Designing an antibody Fv against the RNA-binding protein KhpA

Target sequence, KhpA from Eubacteriales: MSTDISELQELLLFLCRSLVLDTEAVQVKIDEQGNTVAMKVTCSPDDMGRLIGRGGRRAQAIRVLMKAKASQVDRRVVIDFVD

Starting heavy-chain and light-chain variable domains: VH: DVQLQESGPSLVKPSQTLSLTCSVTGDSNKSRYISWIRKFPGNRLEYMGFVYSSGFKFYNPSLKSRISITRDTSKNQYYLDLNSVTTEDTATYYCANGSLDYWGQGTLVTVSA VL: DIVLTQSPATLSVTPGNSVSLSCRASQSVDEYLHWYQQKSHESPRLLIKYASIRESGIPSRFSGSGSGTDFTLSINSVETEDFGMYFCQQNLGLLQTFGGGTKLEIK

Co-folded model of the target and the binder:
């Protein structure tokens, strides 16, 4: 795993773990194709609502922050909260 | 892998409630969300909403007053209820997982007097 | 609502030729745009996720490109099994929407 992908994964883990109750259940799987890094978040089922937030607002905020970080390392990132 | 199967009536009369069941088997980690999607005659697809395994749900605002999506956790079954149907609700109804990469086979529901 | 407009509505092609299908969003969806194939009497099949990532098991002749509002699905050297409907779908927010579809048919 490259250094820039590791930095993206660490940031996403930090953000998600800050919002959930069961921090150790949070995992991020990477699927990289070309310049795009798809990052899939899993967590305890009872925590998913906390990650998504009312109206999807927390998920969108996480995506905005991750997009800004990915731009700094010339990558496209997508954040996936579904199964 | 996940397998999804829709079941329910194929004919519903106007003003009644359309009720469908999605039975889910296989990897529960790939089916924590269950979505309902319908395809109208003429190939227009409409996302209806989802329920997540914890009970968190979302409904398409265009359907919000008529739609209910629920889950029976003991049976791994998911239900779609659509109230006060009209002929415009005639469509093929699908259930799918959250990422929409696993779909049921679809069930055609005709709303006719 | 984010409206996805697909063009052309119908695309006639001789097998062996290449085609491009267009999907345009009414506002930016970033990379949260996906492509599906649906053949007669079948369920939709995910081809491309997040604009450019090919789903596992999808032939390499399928590829996707774009970001923001303009997206393209390309099929190099169309095969007879490729004929059918193609839909784009966005999931930027909770309310997901689909394009009106492009019918790929034999010329």
């Amino acid at each position: 795993m490259s250094t820039d992908i590791s930095e993206l994964q660490e940031l996403l883990l930090f953000l998600c773990r800050s919002l959930v109750l069961d921090t150790e259940a949070v995992q991020v799987k990477i699927d990289e194709q070309g310049n795009t890094v798809a990052m899939k978040v899993t967590c305890s089922p009872d925590d998913m609502g906390r990650l998504i937030g009312r109206g999807g607002r927390r998920a969108q905020a996480i995506r905005v922050l991750m997009k800004a970080k990915a731009s700094q390392v010339d990558r496209r990132v997508v954040i996936d909260f579904v199964d | 892998d996940v397998q999804l199967q829709e079941s329910g009536p194929s004919l519903v009369k106007p003003s009644q409630t359309l009720s469908l069941t999605c039975s889910v088997t296989g990897d529960s980690n790939k089916s924590r969300y269950i979505s309902w999607i319908r395809k109208f005659p003429g190939n227009r697809l409409e996302y209806m909403g989802f329920v997540y395994s914890s009970g968190f749900k979302f409904y398409n605002p265009s359907l919000k007053s008529r739609i209910s999506i629920t889950r029976d956790t003991s049976k791994n079954q998911y239900y779609l209820d659509l109230n006060s149907v009209t002929t415009e609700d005639t469509a093929t109804y699908y259930c799918a997982n959250g990422s929409l990469d696993y779909w049921g086979q679809g069930t055609l529901v005709t709303v006719s007097a | 609502d984010i409206v996805l407009t697909q063009s052309p509505a119908t695309l006639s092609v001789t097998p062996g030729n290449s085609v491009s299908l267009s999907c345009r969003a009414s506002q930016s969806v970033d990379e949260y745009l996906h492509w599906y194939q649906q053949k007669s009497h079948e369920s939709p099949r995910l081809l491309i996720k997040y604009a450019s990532i090919r789903e596992s098991g999808i032939p390499s002749r399928f590829s996707g490109s774009g970001s923001g509002t303009d997206f393209t699905l390309s099929i190099n050297s169309v095969e007879t099994e490729d004929f059918g409907m193609y839909f784009c779908q966005q999931n930027l927010g909770l309310l997901q929407t689909f394009g009106g579809g492009t019918k790929l048919e034999i010329k």

The site on the target spans helices and strands. The helices present Pro45, Met48, Ile52, Gln60, Arg63 and Lys67. The strands present Asp31 to Gln33, Thr36, Ala38 and the stretch from Arg76 to Phe81, with Asp83 ending the chain just beyond.

Numbering is sequential along each chain and follows no antibody scheme. Each design is built from and compared with the reference, the best design so far, beginning with the starting Fv. All structures and outcomes are computed rather than measured, so read every effect on binding as a prediction.

1. Q: After light-chain Glu31Asp and Tyr50Gln, does the binder attach better than before? A: No, it is predicted to attach far less well. In the reference, light-chain Glu31 forms a salt bridge with target Arg76, and light-chain Tyr50 lies against target Val78 and Asp80, hydrogen-bonding to the latter. The variant has no reliable modeled position, so shorter reach and a missing ring are only possible causes.

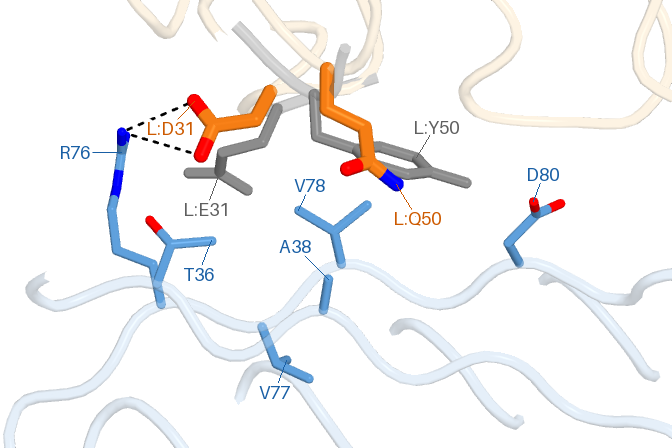
Light-chain Glu31Asp and Tyr50Gln, with old side chains gray, new ones orange, and target residues including Arg76, Val78 and Asp80 blue. In every panel, a dashed line is a polar contact in that particular model; the text counts only contacts that most of the models share.

2. Q: What's the likely effect of heavy-chain Tyr33Phe and Asn97His with light-chain Asp30Gly? A: Likely a large loss in binding. In the reference, heavy-chain Tyr33 hydrogen-bonds to the target's Phe81 backbone, heavy-chain Asn97 bonds to target Asp83, and light-chain Asp30 pairs with target Lys67. All these polar groups change, but the variant cannot be placed confidently and no single replacement can be blamed.

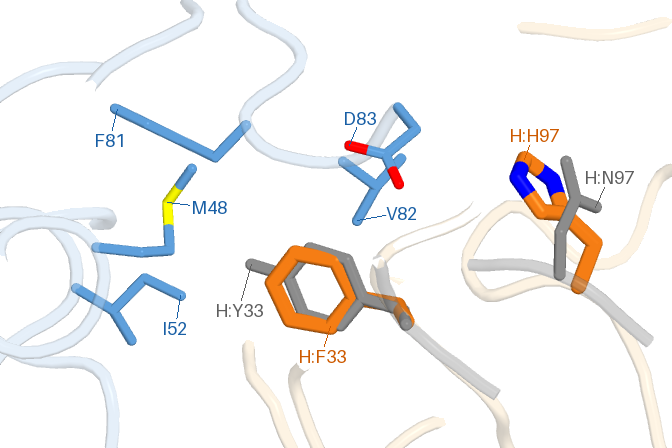
Heavy-chain Tyr33Phe and Asn97His with target Ile52, Phe81 and Asp83.

3. Q: Does the light-chain Ile53Trp variant lose or gain affinity relative to the reference? A: It gains predicted affinity and becomes the reference. Isoleucine at this CDR-L2 position meets only target Gln33, whereas tryptophan also covers Asp31, Glu32, Thr36 and Ala38. Its broad, flat ring probably suits this strand surface. Light-chain Tyr50 also reaches target Ala38, and light-chain Ser67 gains a hydrogen bond to target Arg76.

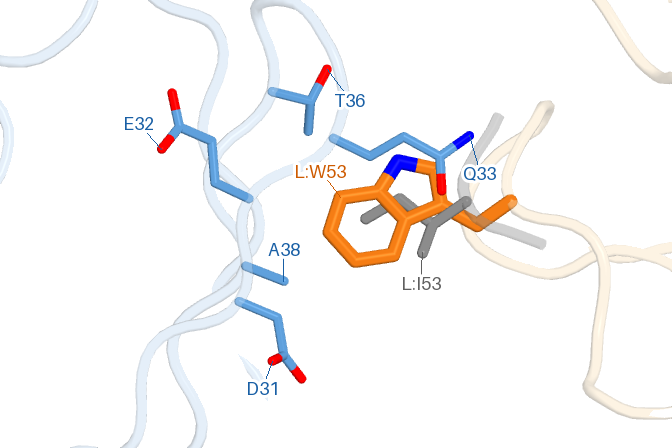
Light-chain Ile53Trp with target Asp31, Glu32, Gln33, Thr36 and Ala38.

4. Q: How does heavy-chain Tyr33Gln with light-chain Leu92Phe and Gly93Asp compare with the reference in affinity? A: It is predicted to outperform the reference, and all three replacements carry forward. In CDR-L3, light-chain Phe92 keeps a backbone hydrogen bond to target Arg63 and adds one to target Gln60, which light-chain Asp93 grazes. Heavy-chain Gln33 gives up the tyrosine's packing and bonds, while heavy-chain Tyr52 gains contact with target Ile52 and light-chain Asn91 bonds to target Asp80. Which change drives the gain is unresolved.

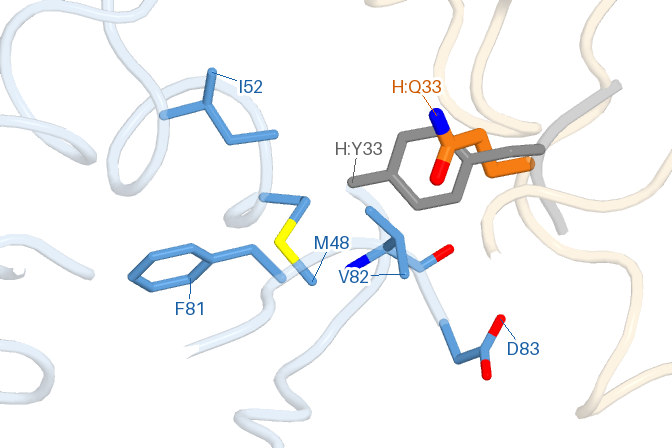
Heavy-chain Tyr33Gln with target Ile52, Phe81, Val82 and Asp83.

5. Q: Does light-chain Glu31Lys make the binder attach better? A: No, it is predicted to attach less well. This CDR-L1 lysine rests against target Arg76 and Val78 but cannot make the glutamate's salt bridge. Light-chain Asp30 pairs with that arginine instead, apparently without making up for the charge reversal.

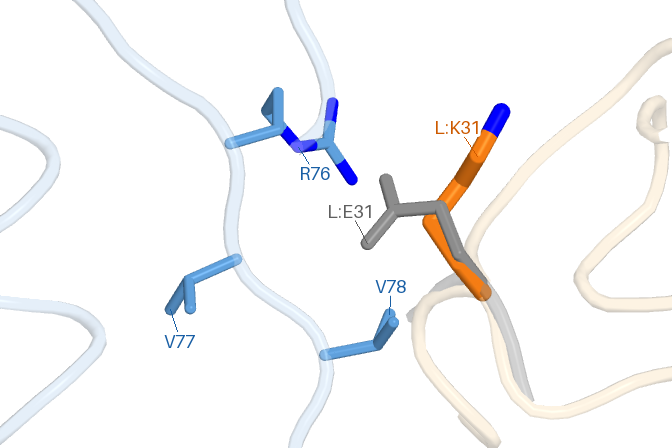
Light-chain Glu31Lys with target Arg76, Val77 and Val78.

6. Q: What's the likely effect of heavy-chain Asn97Gln with light-chain Tyr32Glu and Asn91Gly? A: Likely a large loss in binding. Light-chain Tyr32, in CDR-L1, hydrogen-bonds to target Arg63 and the Ile79 backbone. Glutamate loses these bonds and sits near target Asp80, probably repelling it. Light-chain Gly91 loses the asparagine's bonds to target Arg63 and Asp80, and heavy-chain Gln97 makes no lasting contact, so the blame may be shared.

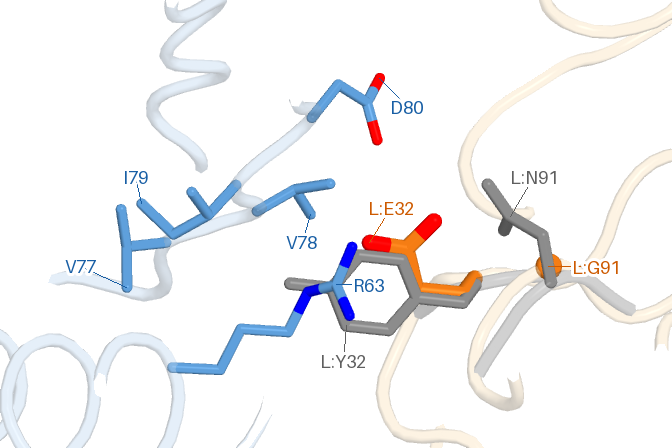
Light-chain Tyr32Glu and Asn91Gly with target Arg63, Ile79 and Asp80.

7. Q: Does the heavy-chain Ser54Phe variant lose or gain affinity? A: It loses predicted affinity. This CDR-H2 position still touches target Pro45 but no longer hydrogen-bonds to its backbone, and heavy-chain Tyr52 loses contact with target Ile52. The bulky ring may disturb how the loop sits.

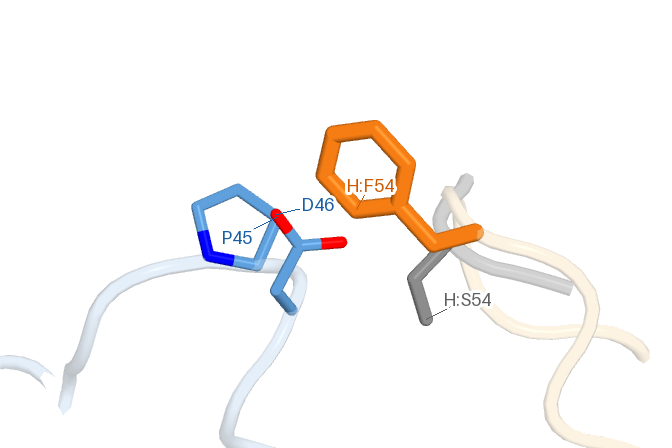
Heavy-chain Ser54Phe with target Pro45 and Asp46.

8. Q: How does heavy-chain Ser53Trp with light-chain Trp53Arg compare with the reference? A: It falls far short in predicted affinity. Heavy-chain Ser53 only brushes target Pro45, while light-chain Trp53 covers the strand patch around target Gln33. Losing that cover plausibly hurts, as might the added heavy-chain bulk, but no dependable bound arrangement emerges to show which.

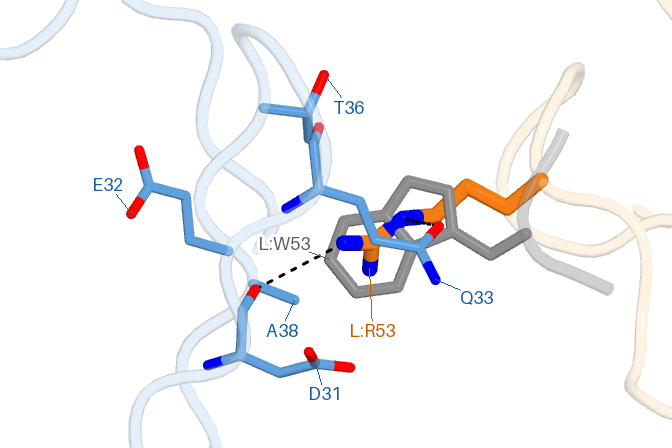
Light-chain Trp53Arg with target Asp31, Glu32, Gln33, Thr36 and Ala38.

9. Q: After light-chain Phe92Tyr, does the binder attach better? A: No, it is predicted to attach about as before. Tyrosine keeps the backbone hydrogen bond to target Arg63 and trades the one to target Gln60 for packing against it. The added hydroxyl seems to offer little, and phenylalanine stays.

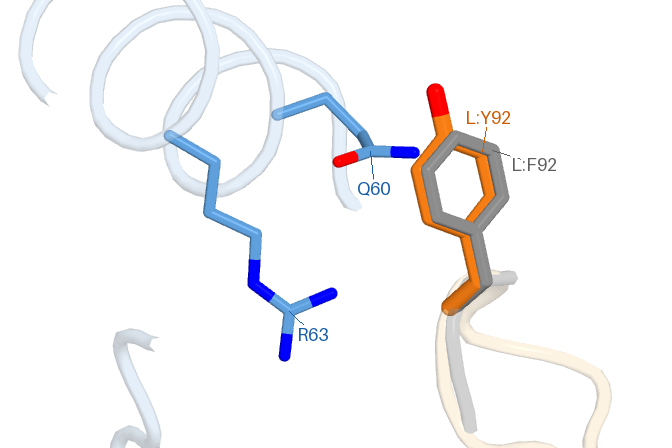
Light-chain Phe92Tyr with target Gln60 and Arg63.

10. Q: What's the likely effect of light-chain Trp53Ile? A: Likely a large loss in binding. Restoring isoleucine shrinks this position's contact to target Gln33 alone, and light-chain Asn91 loses its backbone bond to target Arg63. This lone reversal supports the inference from design 3 that broad coverage of the strands matters.

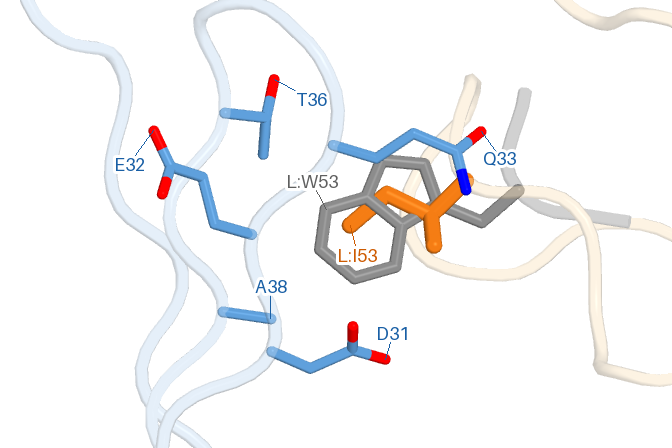
Light-chain Trp53Ile with target Asp31, Glu32, Gln33, Thr36 and Ala38.

11. Q: Does heavy-chain Tyr52Glu with light-chain Asp30Glu and Tyr32Gln lose or gain affinity? A: It is predicted to lose a great deal. Heavy-chain Tyr52 lies on target Met48 and Ile52, a nonpolar surface unlikely to welcome glutamate. The light-chain replacements also alter the partners of target Lys67, Arg63 and Ile79. The variant's position is too uncertain to separate these effects.

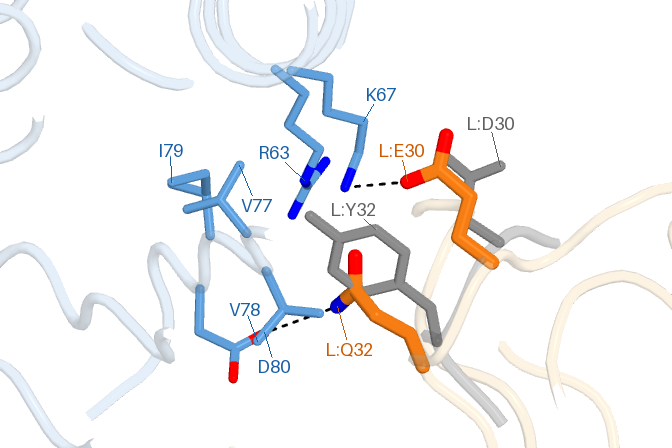
Light-chain Tyr32Gln and Asp30Glu with target Arg63, Lys67 and Ile79.

12. Q: How does heavy-chain Tyr52Pro with light-chain Glu31Arg and Trp53Arg compare with the reference? A: Its predicted affinity falls far short. The replacements remove the rings lying on target Ile52 and Gln33 and reverse the charge that pairs with target Arg76. Any of these could hurt, and the new contacts cannot be modeled reliably.

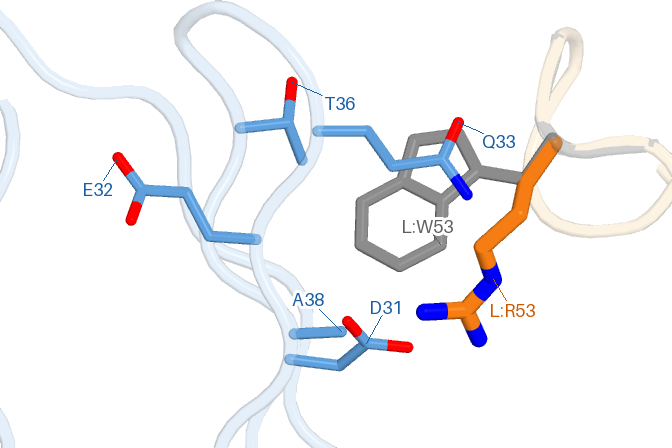
Light-chain Trp53Arg, with the variant laid onto the earlier design's pose, beside target Asp31, Gln33 and Ala38.

13. Q: After heavy-chain Phe56Tyr with light-chain Tyr32Ile and Tyr50Trp, does the binder attach better? A: No, it is predicted to attach far less well. Heavy-chain Tyr56 and light-chain Trp50 keep their packing partners, but the latter loses the hydrogen bond to target Asp80. Light-chain Ile32 loses contact with target Val78 and the bonds to Arg63 and Ile79, and light-chain Asn91 loses its bonds too. Packing alone seems insufficient at this polar patch.

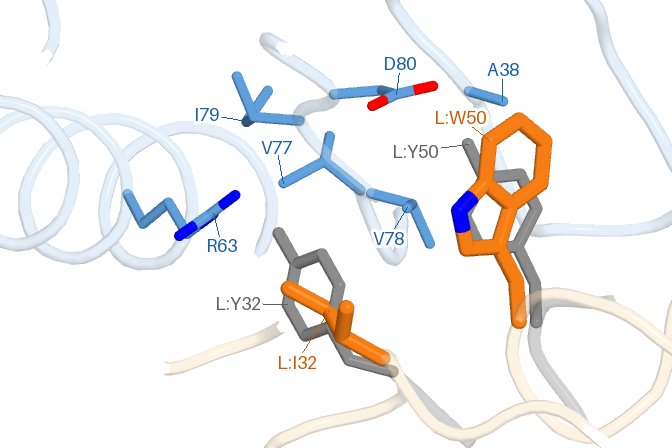
Light-chain Tyr50Trp and Tyr32Ile with target Arg63, Val78, Ile79 and Asp80.

14. Q: What's the likely effect of heavy-chain Phe56Trp with light-chain Tyr32Phe and Phe92Val? A: Likely a large loss in binding. Light-chain Phe32 lies against target Arg63, Val78 and Ile79 but, lacking a hydroxyl, makes none of the tyrosine's hydrogen bonds. Light-chain Val92 loses the backbone bond to target Gln60, while heavy-chain Trp56 adds contact with target Met48. The missing hydroxyl is a plausible cause, though it is not tested alone.

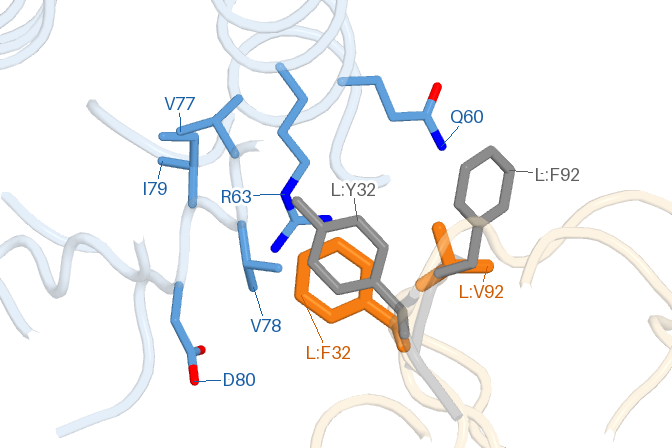
Light-chain Tyr32Phe and Phe92Val with target Gln60, Arg63 and Ile79.

15. Q: Does heavy-chain Arg32Tyr with light-chain Tyr32Arg lose or gain affinity? A: Neither gain nor loss is predicted, so the reference stays. Light-chain Arg32 keeps the bond to the target's Ile79 backbone and forms a salt bridge with target Asp80, perhaps offsetting its closeness to the positive target Arg63. In CDR-H1, heavy-chain Tyr32 gives up contacts with target Cys43 and Pro45 and only skims target Asp83, to which heavy-chain Ser53 now bonds.

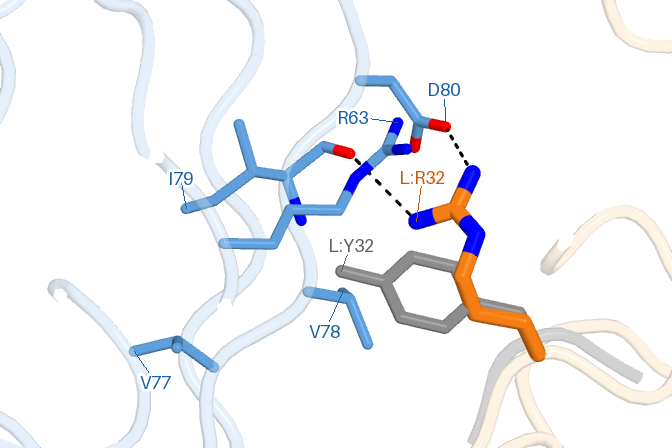
Light-chain Tyr32Arg with target Arg63, Ile79 and Asp80.

16. Q: How does heavy-chain Gly98Ile compare with the reference? A: It matches the reference closely in predicted affinity and is not kept. This CDR-H3 position goes from grazing target Asp83 to grazing Val82, so the larger side chain apparently finds little to hold. Light-chain Phe92 loses its bond to target Gln60 at no evident cost.

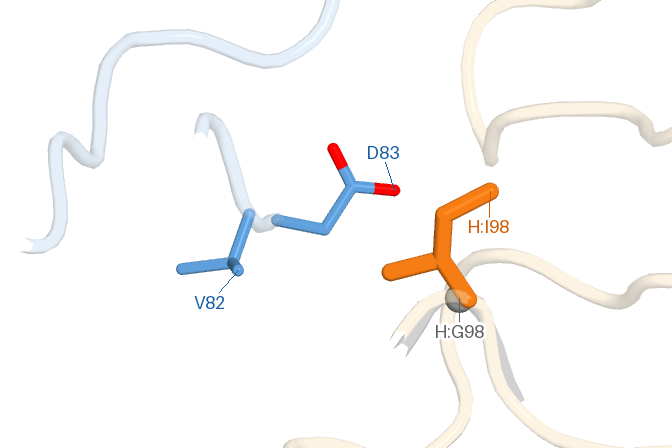
Heavy-chain Gly98Ile with target Val82 and Asp83.

17. Q: After heavy-chain Ser54Gly and light-chain Asn91Ser, does the binder attach better? A: Yes, it is predicted to attach better, and both replacements enter the reference. Heavy-chain Gly54 loses the hydrogen bond to target Pro45 and only brushes Pro45 and Asp46. Light-chain Ser91 keeps the backbone bond to target Arg63 but loses the bond to Asp80. These contacts do not explain the gain, though smaller residues might let the loops settle more easily.

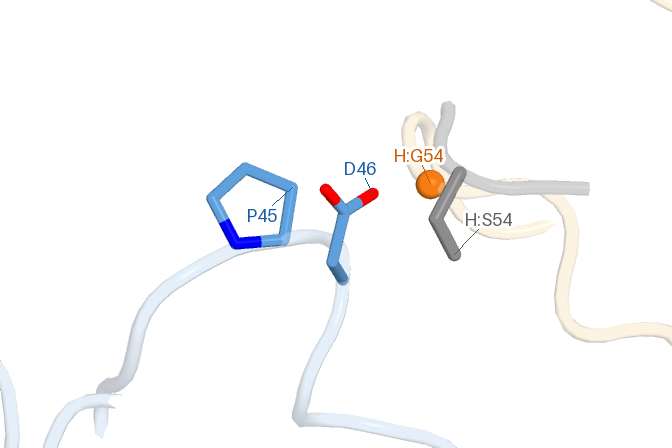
Heavy-chain Ser54Gly with target Pro45 and Asp46.

18. Q: What's the likely effect of heavy-chain Asn29Ile and Phe56Leu? A: Likely no real change, and neither is kept. Heavy-chain Ile29 loses only a faint contact with target Asp83. Heavy-chain Leu56 preserves the packing against target Gly49 and Ile52 and adds Met48, suggesting that a nonpolar side chain can serve here without a ring.

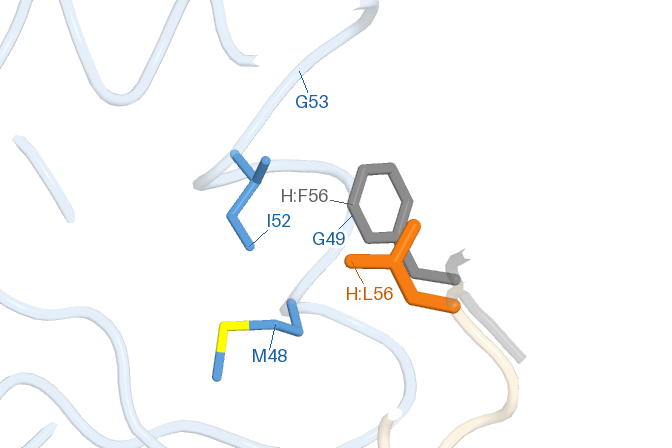
Heavy-chain Phe56Leu with target Met48, Gly49 and Ile52.

The best overall is design 17, which has a confidently modeled interface and is predicted to bind far better than the starting Fv. It carries heavy-chain Tyr33Gln and Ser54Gly with light-chain Ile53Trp, Asn91Ser, Leu92Phe and Gly93Asp.

Final sequences: VH: DVQLQESGPSLVKPSQTLSLTCSVTGDSNKSRQISWIRKFPGNRLEYMGFVYSGGFKFYNPSLKSRISITRDTSKNQYYLDLNSVTTEDTATYYCANGSLDYWGQGTLVTVSA VL: DIVLTQSPATLSVTPGNSVSLSCRASQSVDEYLHWYQQKSHESPRLLIKYASWRESGIPSRFSGSGSGTDFTLSINSVETEDFGMYFCQQSFDLLQTFGGGTKLEIK

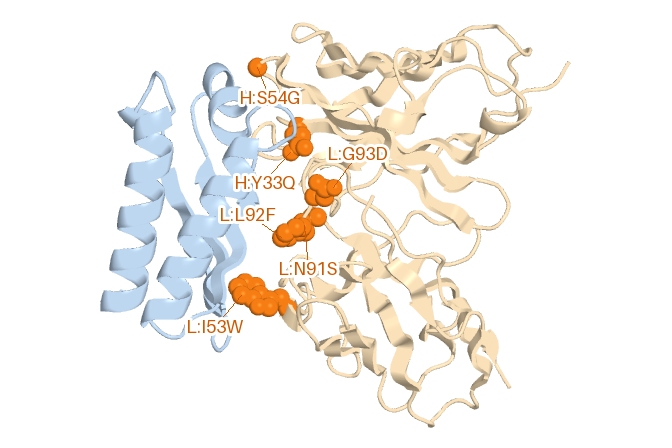
The whole final complex, with the target pale blue, the binder pale orange and side chains that differ from the start as orange spheres.

The predictions favor an interface carried largely by the light chain. The clearest preferences, each tested alone, are a broad tryptophan ring at light-chain 53 over the strands around target Gln33, and glutamate at light-chain 31 facing target Arg76. Combined replacements suggest that light-chain 32 needs a hydrogen-bond donor that reaches the target's Ile79 backbone, as tyrosine and arginine do, and that light-chain 50 suits a tyrosine bonding to target Asp80. Light-chain Asp30 pairs with target Lys67, while light-chain Ser91 and Phe92 hold target Arg63 through their backbones.

On the heavy chain, the predictions favor nonpolar cover for target Met48 and Ile52, from tyrosine at heavy-chain 52 and phenylalanine or leucine at heavy-chain 56, with a small residue at heavy-chain 54. They argue against bulk beside target Pro45, positive charge facing target Arg76 and giving up light-chain Trp53. Less certainly, they also argue against negative charge beside target Asp80 and trading the light-chain tyrosines' hydrogen bonds for packing alone.